# Mutating a minibinder against a VOC family protein

Our target was a VOC family protein from Phenylobacterium sp.

Target sequence: MTPYLTVAGVMTAIDWYAQAFGAVPGRILQMPDGVVAFAEMRIGDAFVMLCDESPAFQNQGPLAMGGSPVSIHLNVDDVDTVFAHAVSLGATAKQAPEDQFFGDRSGALADPFGYTWTLVTQVEALSEEELQKRWLAIRDDMGG

Starting minibinder: PNYKYMSLDELIDYFLDNPDDFDDYVDDYYENAEKHSPEDFELFFQLIHQYMPKYLARERAKQ

Co-folded model of the target and the binder:
């Protein structure tokens, strides 16, 4: 499965994702007026496709729509470093990196193009049994 | 083939079987960019937008 992102300014977006997340640009196909109809980049082992907003098609990215209902989860080696770097490049912090009971450290941010990313570093390898144990302990503390 | 009389889906299916012809089609579109109607521009955007993911998925399946 490959996400296909509509953004305002694909060439700027790919450059930003290259700096923030180490994206490697792939194939790019532009209309004669410079509008990008298709682009691809690779982040780690995953592909992400992109296209420009276009007046001819009235397709909209998250900025034009007032937000994104989707969060893209990205595994990174060091969420603290990547999160801080992305914010320095213009991302908006939504939730600072924090350890979760399920063994991940994660933070959430909005990129300058309006997409939400959840950056994750696994800090603990849990069996399904241990994860279930932690969840049941939390549920019991909530009275249940 | 007479591309003018083909639907978007027919064009995509044809170019998946004839990818070098897609490259020629793109080059021809660029060479004649000032002659295209707004409807031609919309079709060309949709063709690129829908064809490229399918083409790349097919190429990756060969590896």

Every structure here, and every gain, loss or tie, was computed rather than measured.

## 1. Y30H+E42A

We began with the binder's Y30, which hydrogen-bonded to the backbone of target Q30 and packed against M31 and P32, and its E42, which touched target F57.

This mutant ranked far higher and became the best design so far. Histidine kept the tyrosine's contacts, A42 settled against target A56, and binder F22 now reached target L29. Removing a charge beside an aromatic ring may have helped, though the two mutations share the credit.

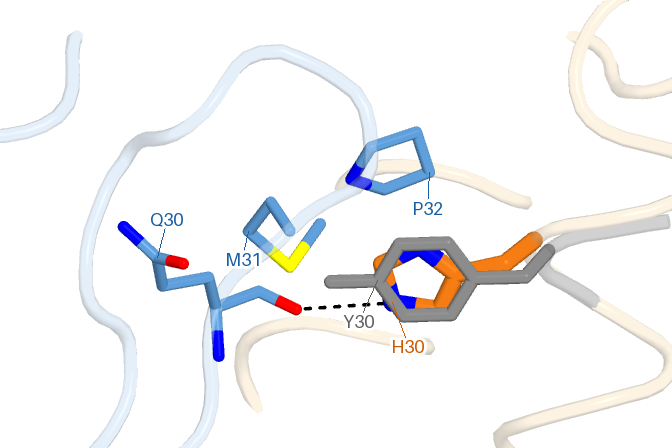
Y30H beside target Q30, M31 and P32, with the old side chain in gray, the new one in orange and target residues in blue. In every panel, a dashed line is a polar contact in that particular model; the discussion ignores those that don't recur across predictions.

## 2. F45A+Q46N

Binder F45 lay among target M31, V35, A37, S54 and F57, while its neighbor Q46 also touched F57.

Shortening both was predicted to destabilize the complex greatly. A45 reached only M31 and F57, and N46 merely grazed the target. Binder D23 gained a salt bridge to target R27, but that probably could not repay the loss of a large ring from a mostly hydrophobic patch.

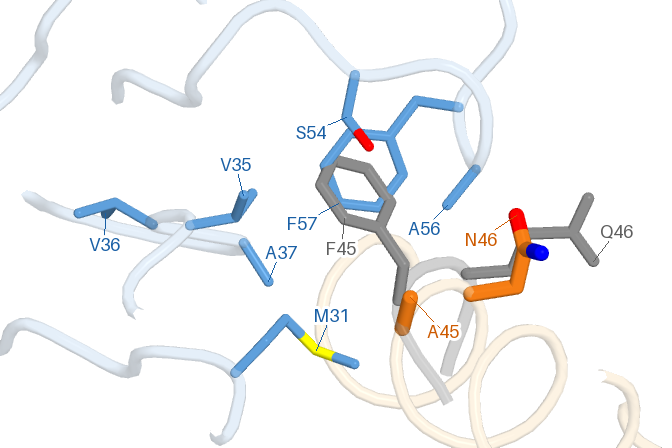
F45A+Q46N with target M31, V35, A37, S54 and F57.

## 3. H30G+M52E

Here the mutations removed binder H30 from the target's Q30–P32 stretch and replaced M52, which rested on target R27, L29 and F38.

The result was far inferior by the score. No reliable binding arrangement emerged, so we can only reason from chemistry. Glycine offers no side-chain hydrogen bond and tends to weaken helices, and glutamate, even near R27, would put a charge against the oily L29 and F38.

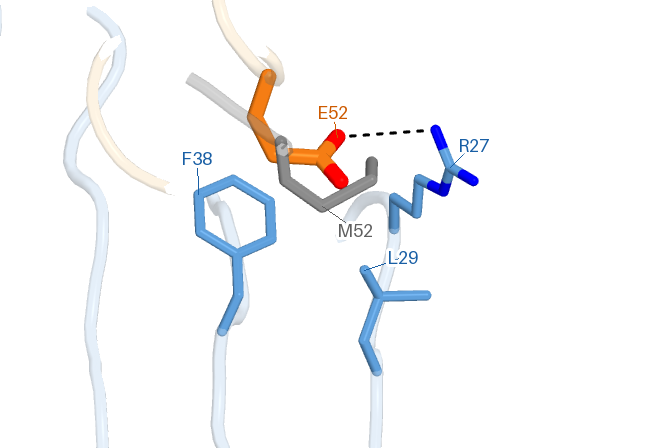
M52E with target R27, L29 and F38.

## 4. Y29M+F45M+P53G

Binder Y29 had touched target P32, F45 had covered the patch between target M31 and F57, and P53 had sat against target Y4, F38 and M49.

The mutant ranked far worse, and its position on the target was uncertain. Each mutation exchanged a ring for something more flexible, so the binder may have lost its shaped fit in several places at once.

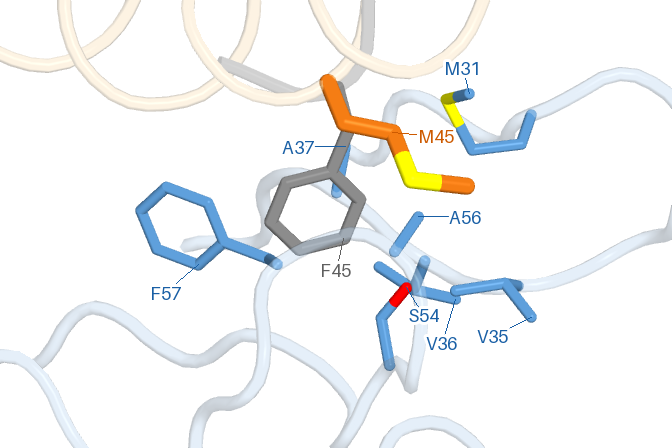
F45M laid onto the earlier design's pose, near target M31, V35, A37 and F57.

## 5. H30K+F45L+L56V

This mutant changed binder H30, the partner of target Q30, along with F45 in its hydrophobic patch and L56, which leaned on target F38.

It was expected to reduce affinity sharply. K30 preserved the histidine's contacts, and V56 touched F38 and E40. But L45 held only A37 and F57, and binder Y29 and A33 both left target P32. The thinner packing suggests that hydrophobicity alone was not enough at position 45.

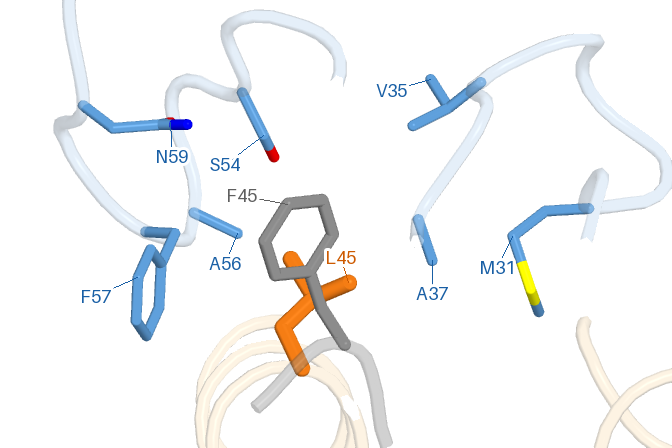
F45L with target M31, V35, A37, S54 and F57.

## 6. F22L+F44Y

Next came two binder phenylalanines: F22, against target L29, and F44, against target M31 and P32.

The pair ranked lower than the best design so far. L22 made no lasting contact with the target, and Y44 kept M31 but lost P32. Leucine may have been too short to reach L29, and the added hydroxyl found no hydrogen-bond partner on the target.

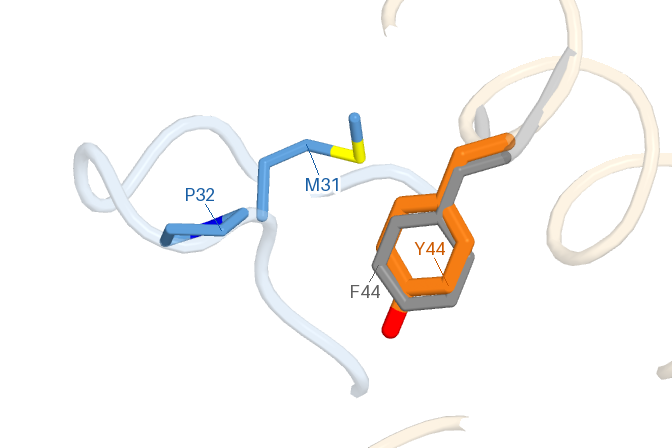
F44Y with target M31 and P32.

## 7. F22L+H30L+F41D

Binder F22 again gave up its ring beside target L29. With it went H30, bonded to the backbone of target Q30, and F41, which covered target M31, P32 and D33.

This combination was inferior by the score. L22 again lost touch with the target, L30 retained only P32, and D41 only M31. Leucine's side chain cannot donate a hydrogen bond, so losing the link to Q30 was one plausible cost.

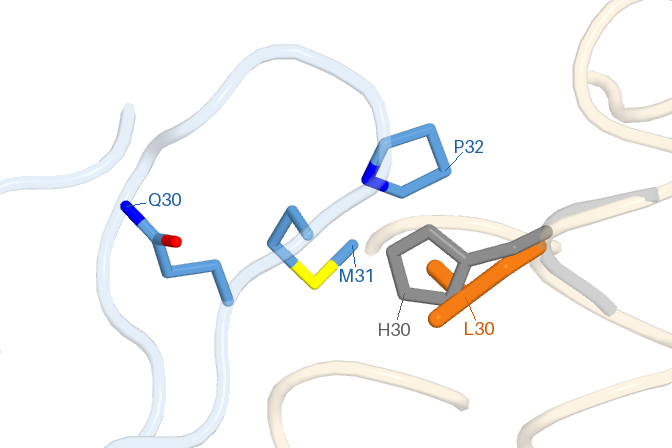
H30L with target Q30, M31 and P32.

## 8. F44L+P53G+L56I

These mutations all fell on the binder's third helix. F44 had contacted target M31 and P32, P53 had nestled against target Y4, F38 and M49, and L56 had touched F38.

The changes were predicted to destabilize the complex. L44 kept M31 and I56 kept F38, but G53 only brushed M49. Elsewhere, binder Y29 and A33 slipped off target P32. Removing the proline ring probably left a gap over the target's strands.

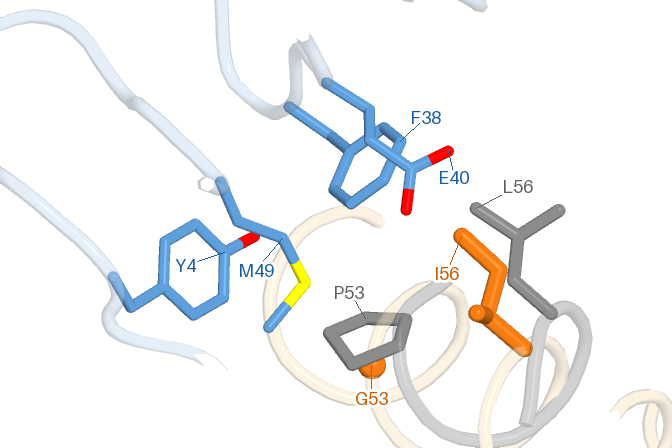
P53G+L56I with target Y4, F38, E40 and M49.

## 9. F41D+H49K

Binder F41 lay on the target's M31–D33 loop. Binder H49 hydrogen-bonded to target Y4 through both backbone and side chain, and packed against Y4, C51 and F57.

The mutant ranked about level, and we kept the best design so far. D41 touched only M31, while K49 retained the backbone bond and packing with Y4. The salt bridge from binder D23 to target R27 also returned. It may have offset some losses, but the contacts do not fully explain the tie.

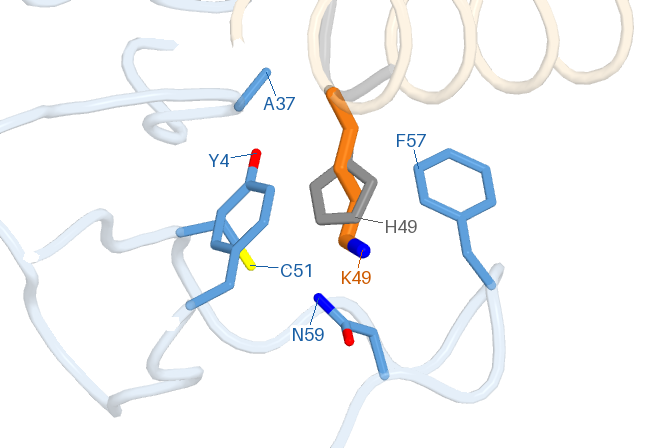
H49K with target Y4, C51 and F57.

## 10. H30K+I48K+L56A

Binder H30 had bonded to target Q30, I48 had packed against target L29 and A37, and L56 had rested on target F38.

With all three replaced, the design ranked far lower and had no dependable placement on the target. An earlier mutant with K30 had kept the Q30 bond, so the likelier culprits were a charge at the hydrophobic position 48 and the lost bulk at 56.

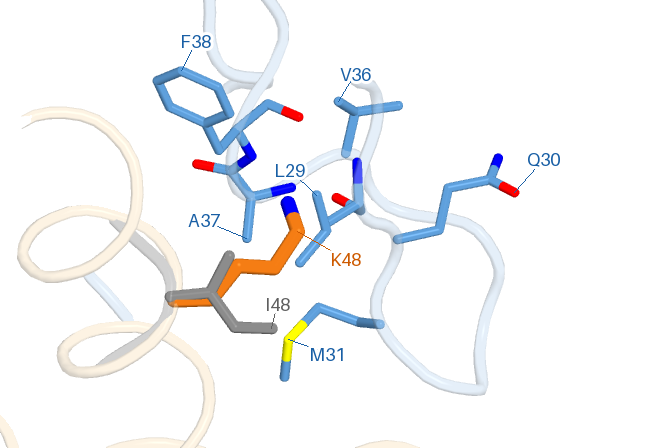
I48K laid onto the earlier design's pose, near target L29, M31, A37 and F38.

## 11. F41V+F45M

We now come to two binder rings that shared target M31, with F41 extending toward target D33 and F45 toward target F57.

Replacing them was expected to reduce affinity greatly. V41 made only glancing contacts, M45 held just M31 and A37, and binder H49 lost its backbone bond to target Y4. Since losing the ring at 41 had been tolerated in mutant 9, position 45 was the stronger suspect.

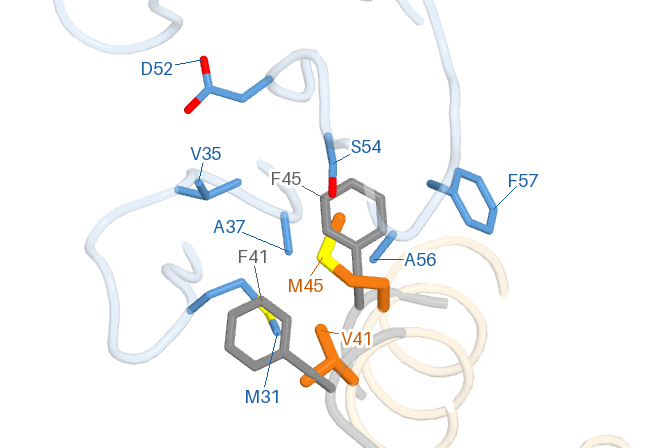
F41V+F45M with target M31, V35, A37, S54, A56 and F57.

## 12. H30I+R60L

These mutations lay at opposite ends of the interface. Binder H30 bonded to target Q30, while binder R60 formed a salt bridge with target E40 and packed against F47.

The mutant was far inferior by the score, and no trustworthy complex was predicted. Neither hydrophobic replacement could supply the polar interaction it displaced, so the binder may have lost an anchor at each end.

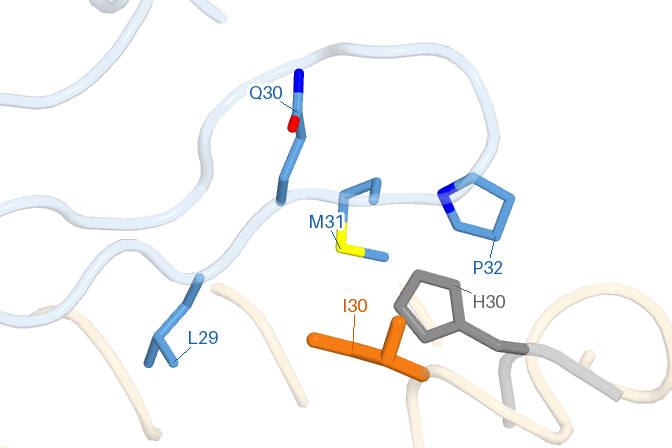
H30I with target L29, Q30, M31 and P32.

## 13. F22Y+H49V

Binder F22, beside target L29, gained a hydroxyl, and valine replaced H49, the hydrogen-bond partner of target Y4.

This design ranked far worse, with its binding geometry left unresolved. Valine is short, branched and poorly suited to helices, so it may have disturbed the backbone contact that lysine had preserved. The hydroxyl at 22 could also have contributed.

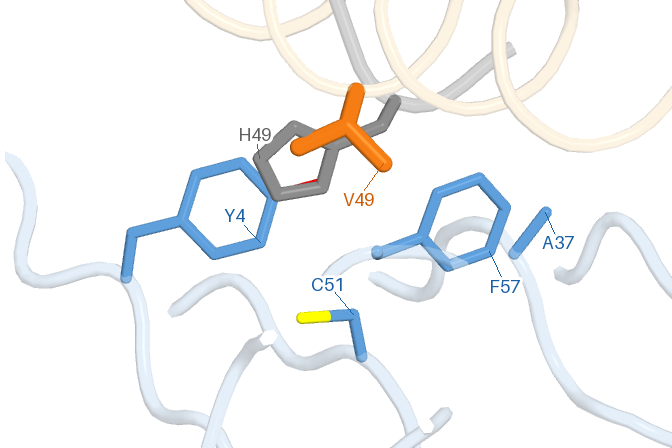
H49V with target Y4, A37, C51 and F57.

## 14. H49Y+R60Q

Here the binder's H49, bonded to target Y4, was changed together with R60, the charged partner of target E40.

The pair was predicted to destabilize the complex severely. Y49 still packed against Y4 and C51, but the hydrogen bonds to Y4 were gone. Q60 lost the salt bridge and scarcely reached target F47. Packing alone apparently could not stand in for these polar links.

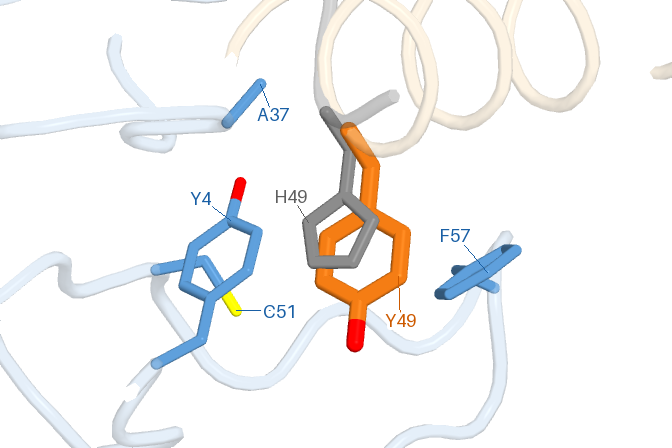
H49Y with target Y4, A37, C51 and F57.

## 15. F45W+Q46M

A larger ring went in at binder F45, between target M31 and F57, and methionine replaced Q46, which touched F57.

The mutant ranked lower. W45 reached the same target residues as phenylalanine, but M46 had no stable contact, and binder H49 lost both F57 and its backbone bond to target Y4. Tryptophan's bulk may have nudged the helix out of place.

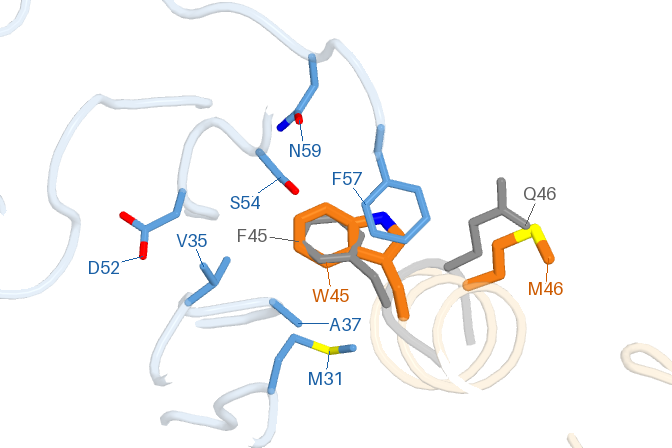
F45W+Q46M with target M31, V35, A37, S54 and F57.

## 16. Q46F+L56M

Binder Q46 had rested against target F57, and binder L56 against target F38.

These mutations were expected to reduce affinity substantially. Yet both new side chains kept their partners. Binder A42 left target A56, and the D23 bridge to target R27 reappeared, but such small shifts do not explain so large a drop.

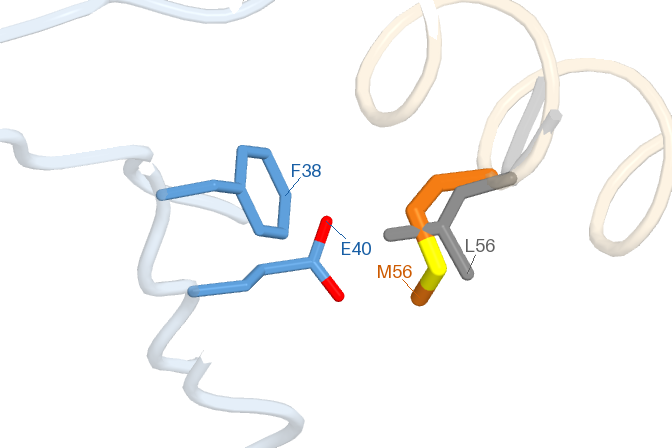
L56M with target F38 and E40.

## 17. D24A+F41Y+F44L

Binder D24 had no persistent target contact. Binder F41 and F44 both packed against target M31 and P32, and F41 also reached D33.

This mutant was superior by the score and became the best design so far. Y41 packed against M31 and D33 and added a hydrogen bond to D33, while L44 kept M31. Tyrosine plausibly suited a loop offering both a hydrophobic surface and a carboxylate. A24 stayed off the target but may have steadied its helix. No mutant separated these effects.

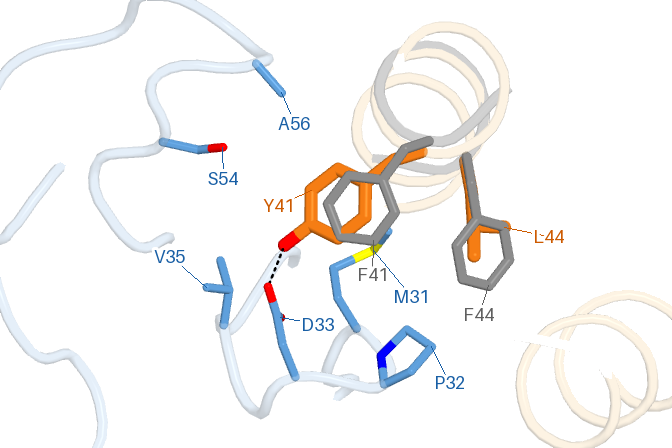
F41Y+F44L with target M31, P32 and D33.

## 18. F45W+P53F+L56V

On this new background, binder F45 still occupied its hydrophobic patch, P53 met target Y4, F38 and M49, and L56 touched target F38.

The mutant ranked far worse. W45 lost target V35, F53 kept the proline's partners, and V56 only skimmed F38 and E40. New hydrogen bonds joined binder H49 to the backbone of target A37 and binder R60 to target T2. However, H49 lost its backbone bond to target Y4, as it had with W45 before, suggesting that the larger rings shifted the helix.

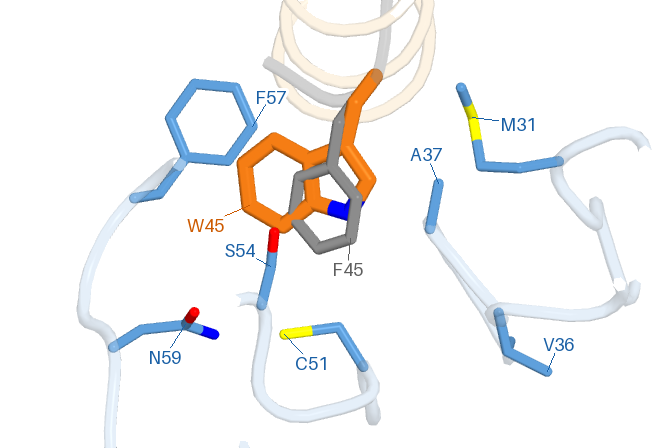
F45W with target M31, A37, S54 and F57.

## 19. A33L+I48F

Both of these mutations added bulk: at binder A33, against target P32, and at binder I48, against target L29 and A37.

The design was far inferior by the score. The new side chains kept those partners, and F48 added target M31. Meanwhile, binder F22 lost target L29, and binder H30 lost its bond to target Q30. The extra volume probably pushed the binder's second helix away.

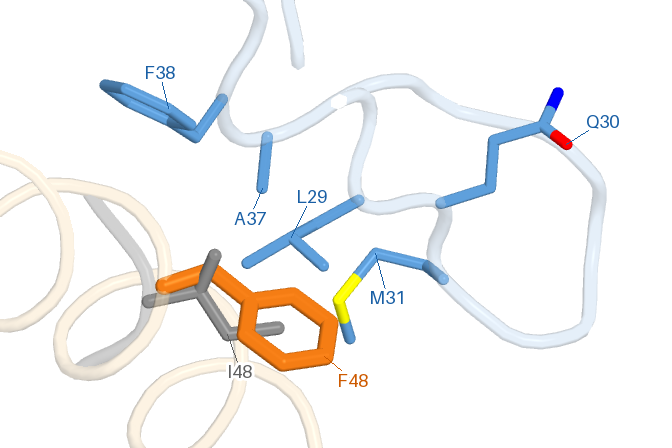
I48F with target L29, Q30, M31, A37 and F38.

## What the predictions favor

The best design overall was mutant 17, which carried Y30H+E42A forward and added D24A+F41Y+F44L. It ranked far higher than the start, and its interface was predicted with confidence.

Final minibinder: PNYKYMSLDELIDYFLDNPDDFDAYVDDYHENAEKHSPEDYALLFQLIHQYMPKYLARERAKQ

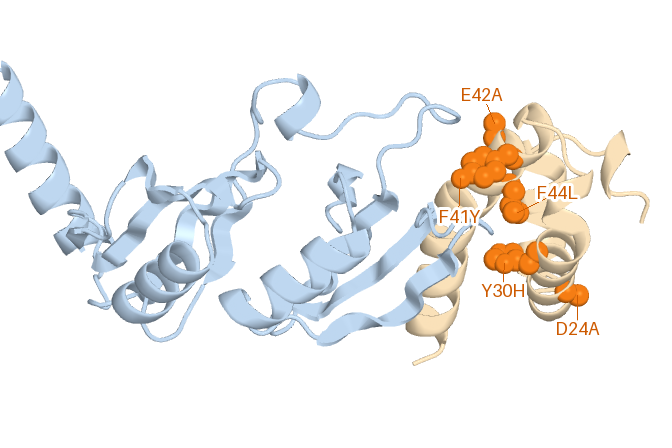
The final complex, with the target in pale blue, the binder in pale orange and the side chains that differ from the start as orange spheres.

Because mutations always came in groups, the preferences at single positions remain inferences.

At the center, the predictions favored hydrophobic side chains of the right size. Binder F45 fitted between target M31 and F57, and every mutant with a smaller or larger residue there ranked lower. Binder I48 and M52 covered target L29 and its neighbors, while P53 and L56 lay over target F38.

Around the target's L29–D33 stretch, they favored a mixture of packing and hydrogen bonding. Binder F22, Y29, A33 and L44 supplied packing, H30 donated a bond to the Q30 backbone, and Y41 bonded to D33, although position 41 tolerated some change. Nearby, the preferred design had a small alanine at 42 and kept Q46 against target F57.

Farther along, they favored binder R60 paired with target E40, and a residue at 49 that preserved the backbone bond to target Y4, as histidine and lysine could.

The changes to avoid were charges at binder positions 48 and 52, glycine in place of contact residues, purely hydrophobic replacements for the polar anchors, and added bulk where the fit was already close. A new contact was not enough by itself: the salt bridge from binder D23 to target R27 appeared repeatedly, but never in a mutant that ranked higher.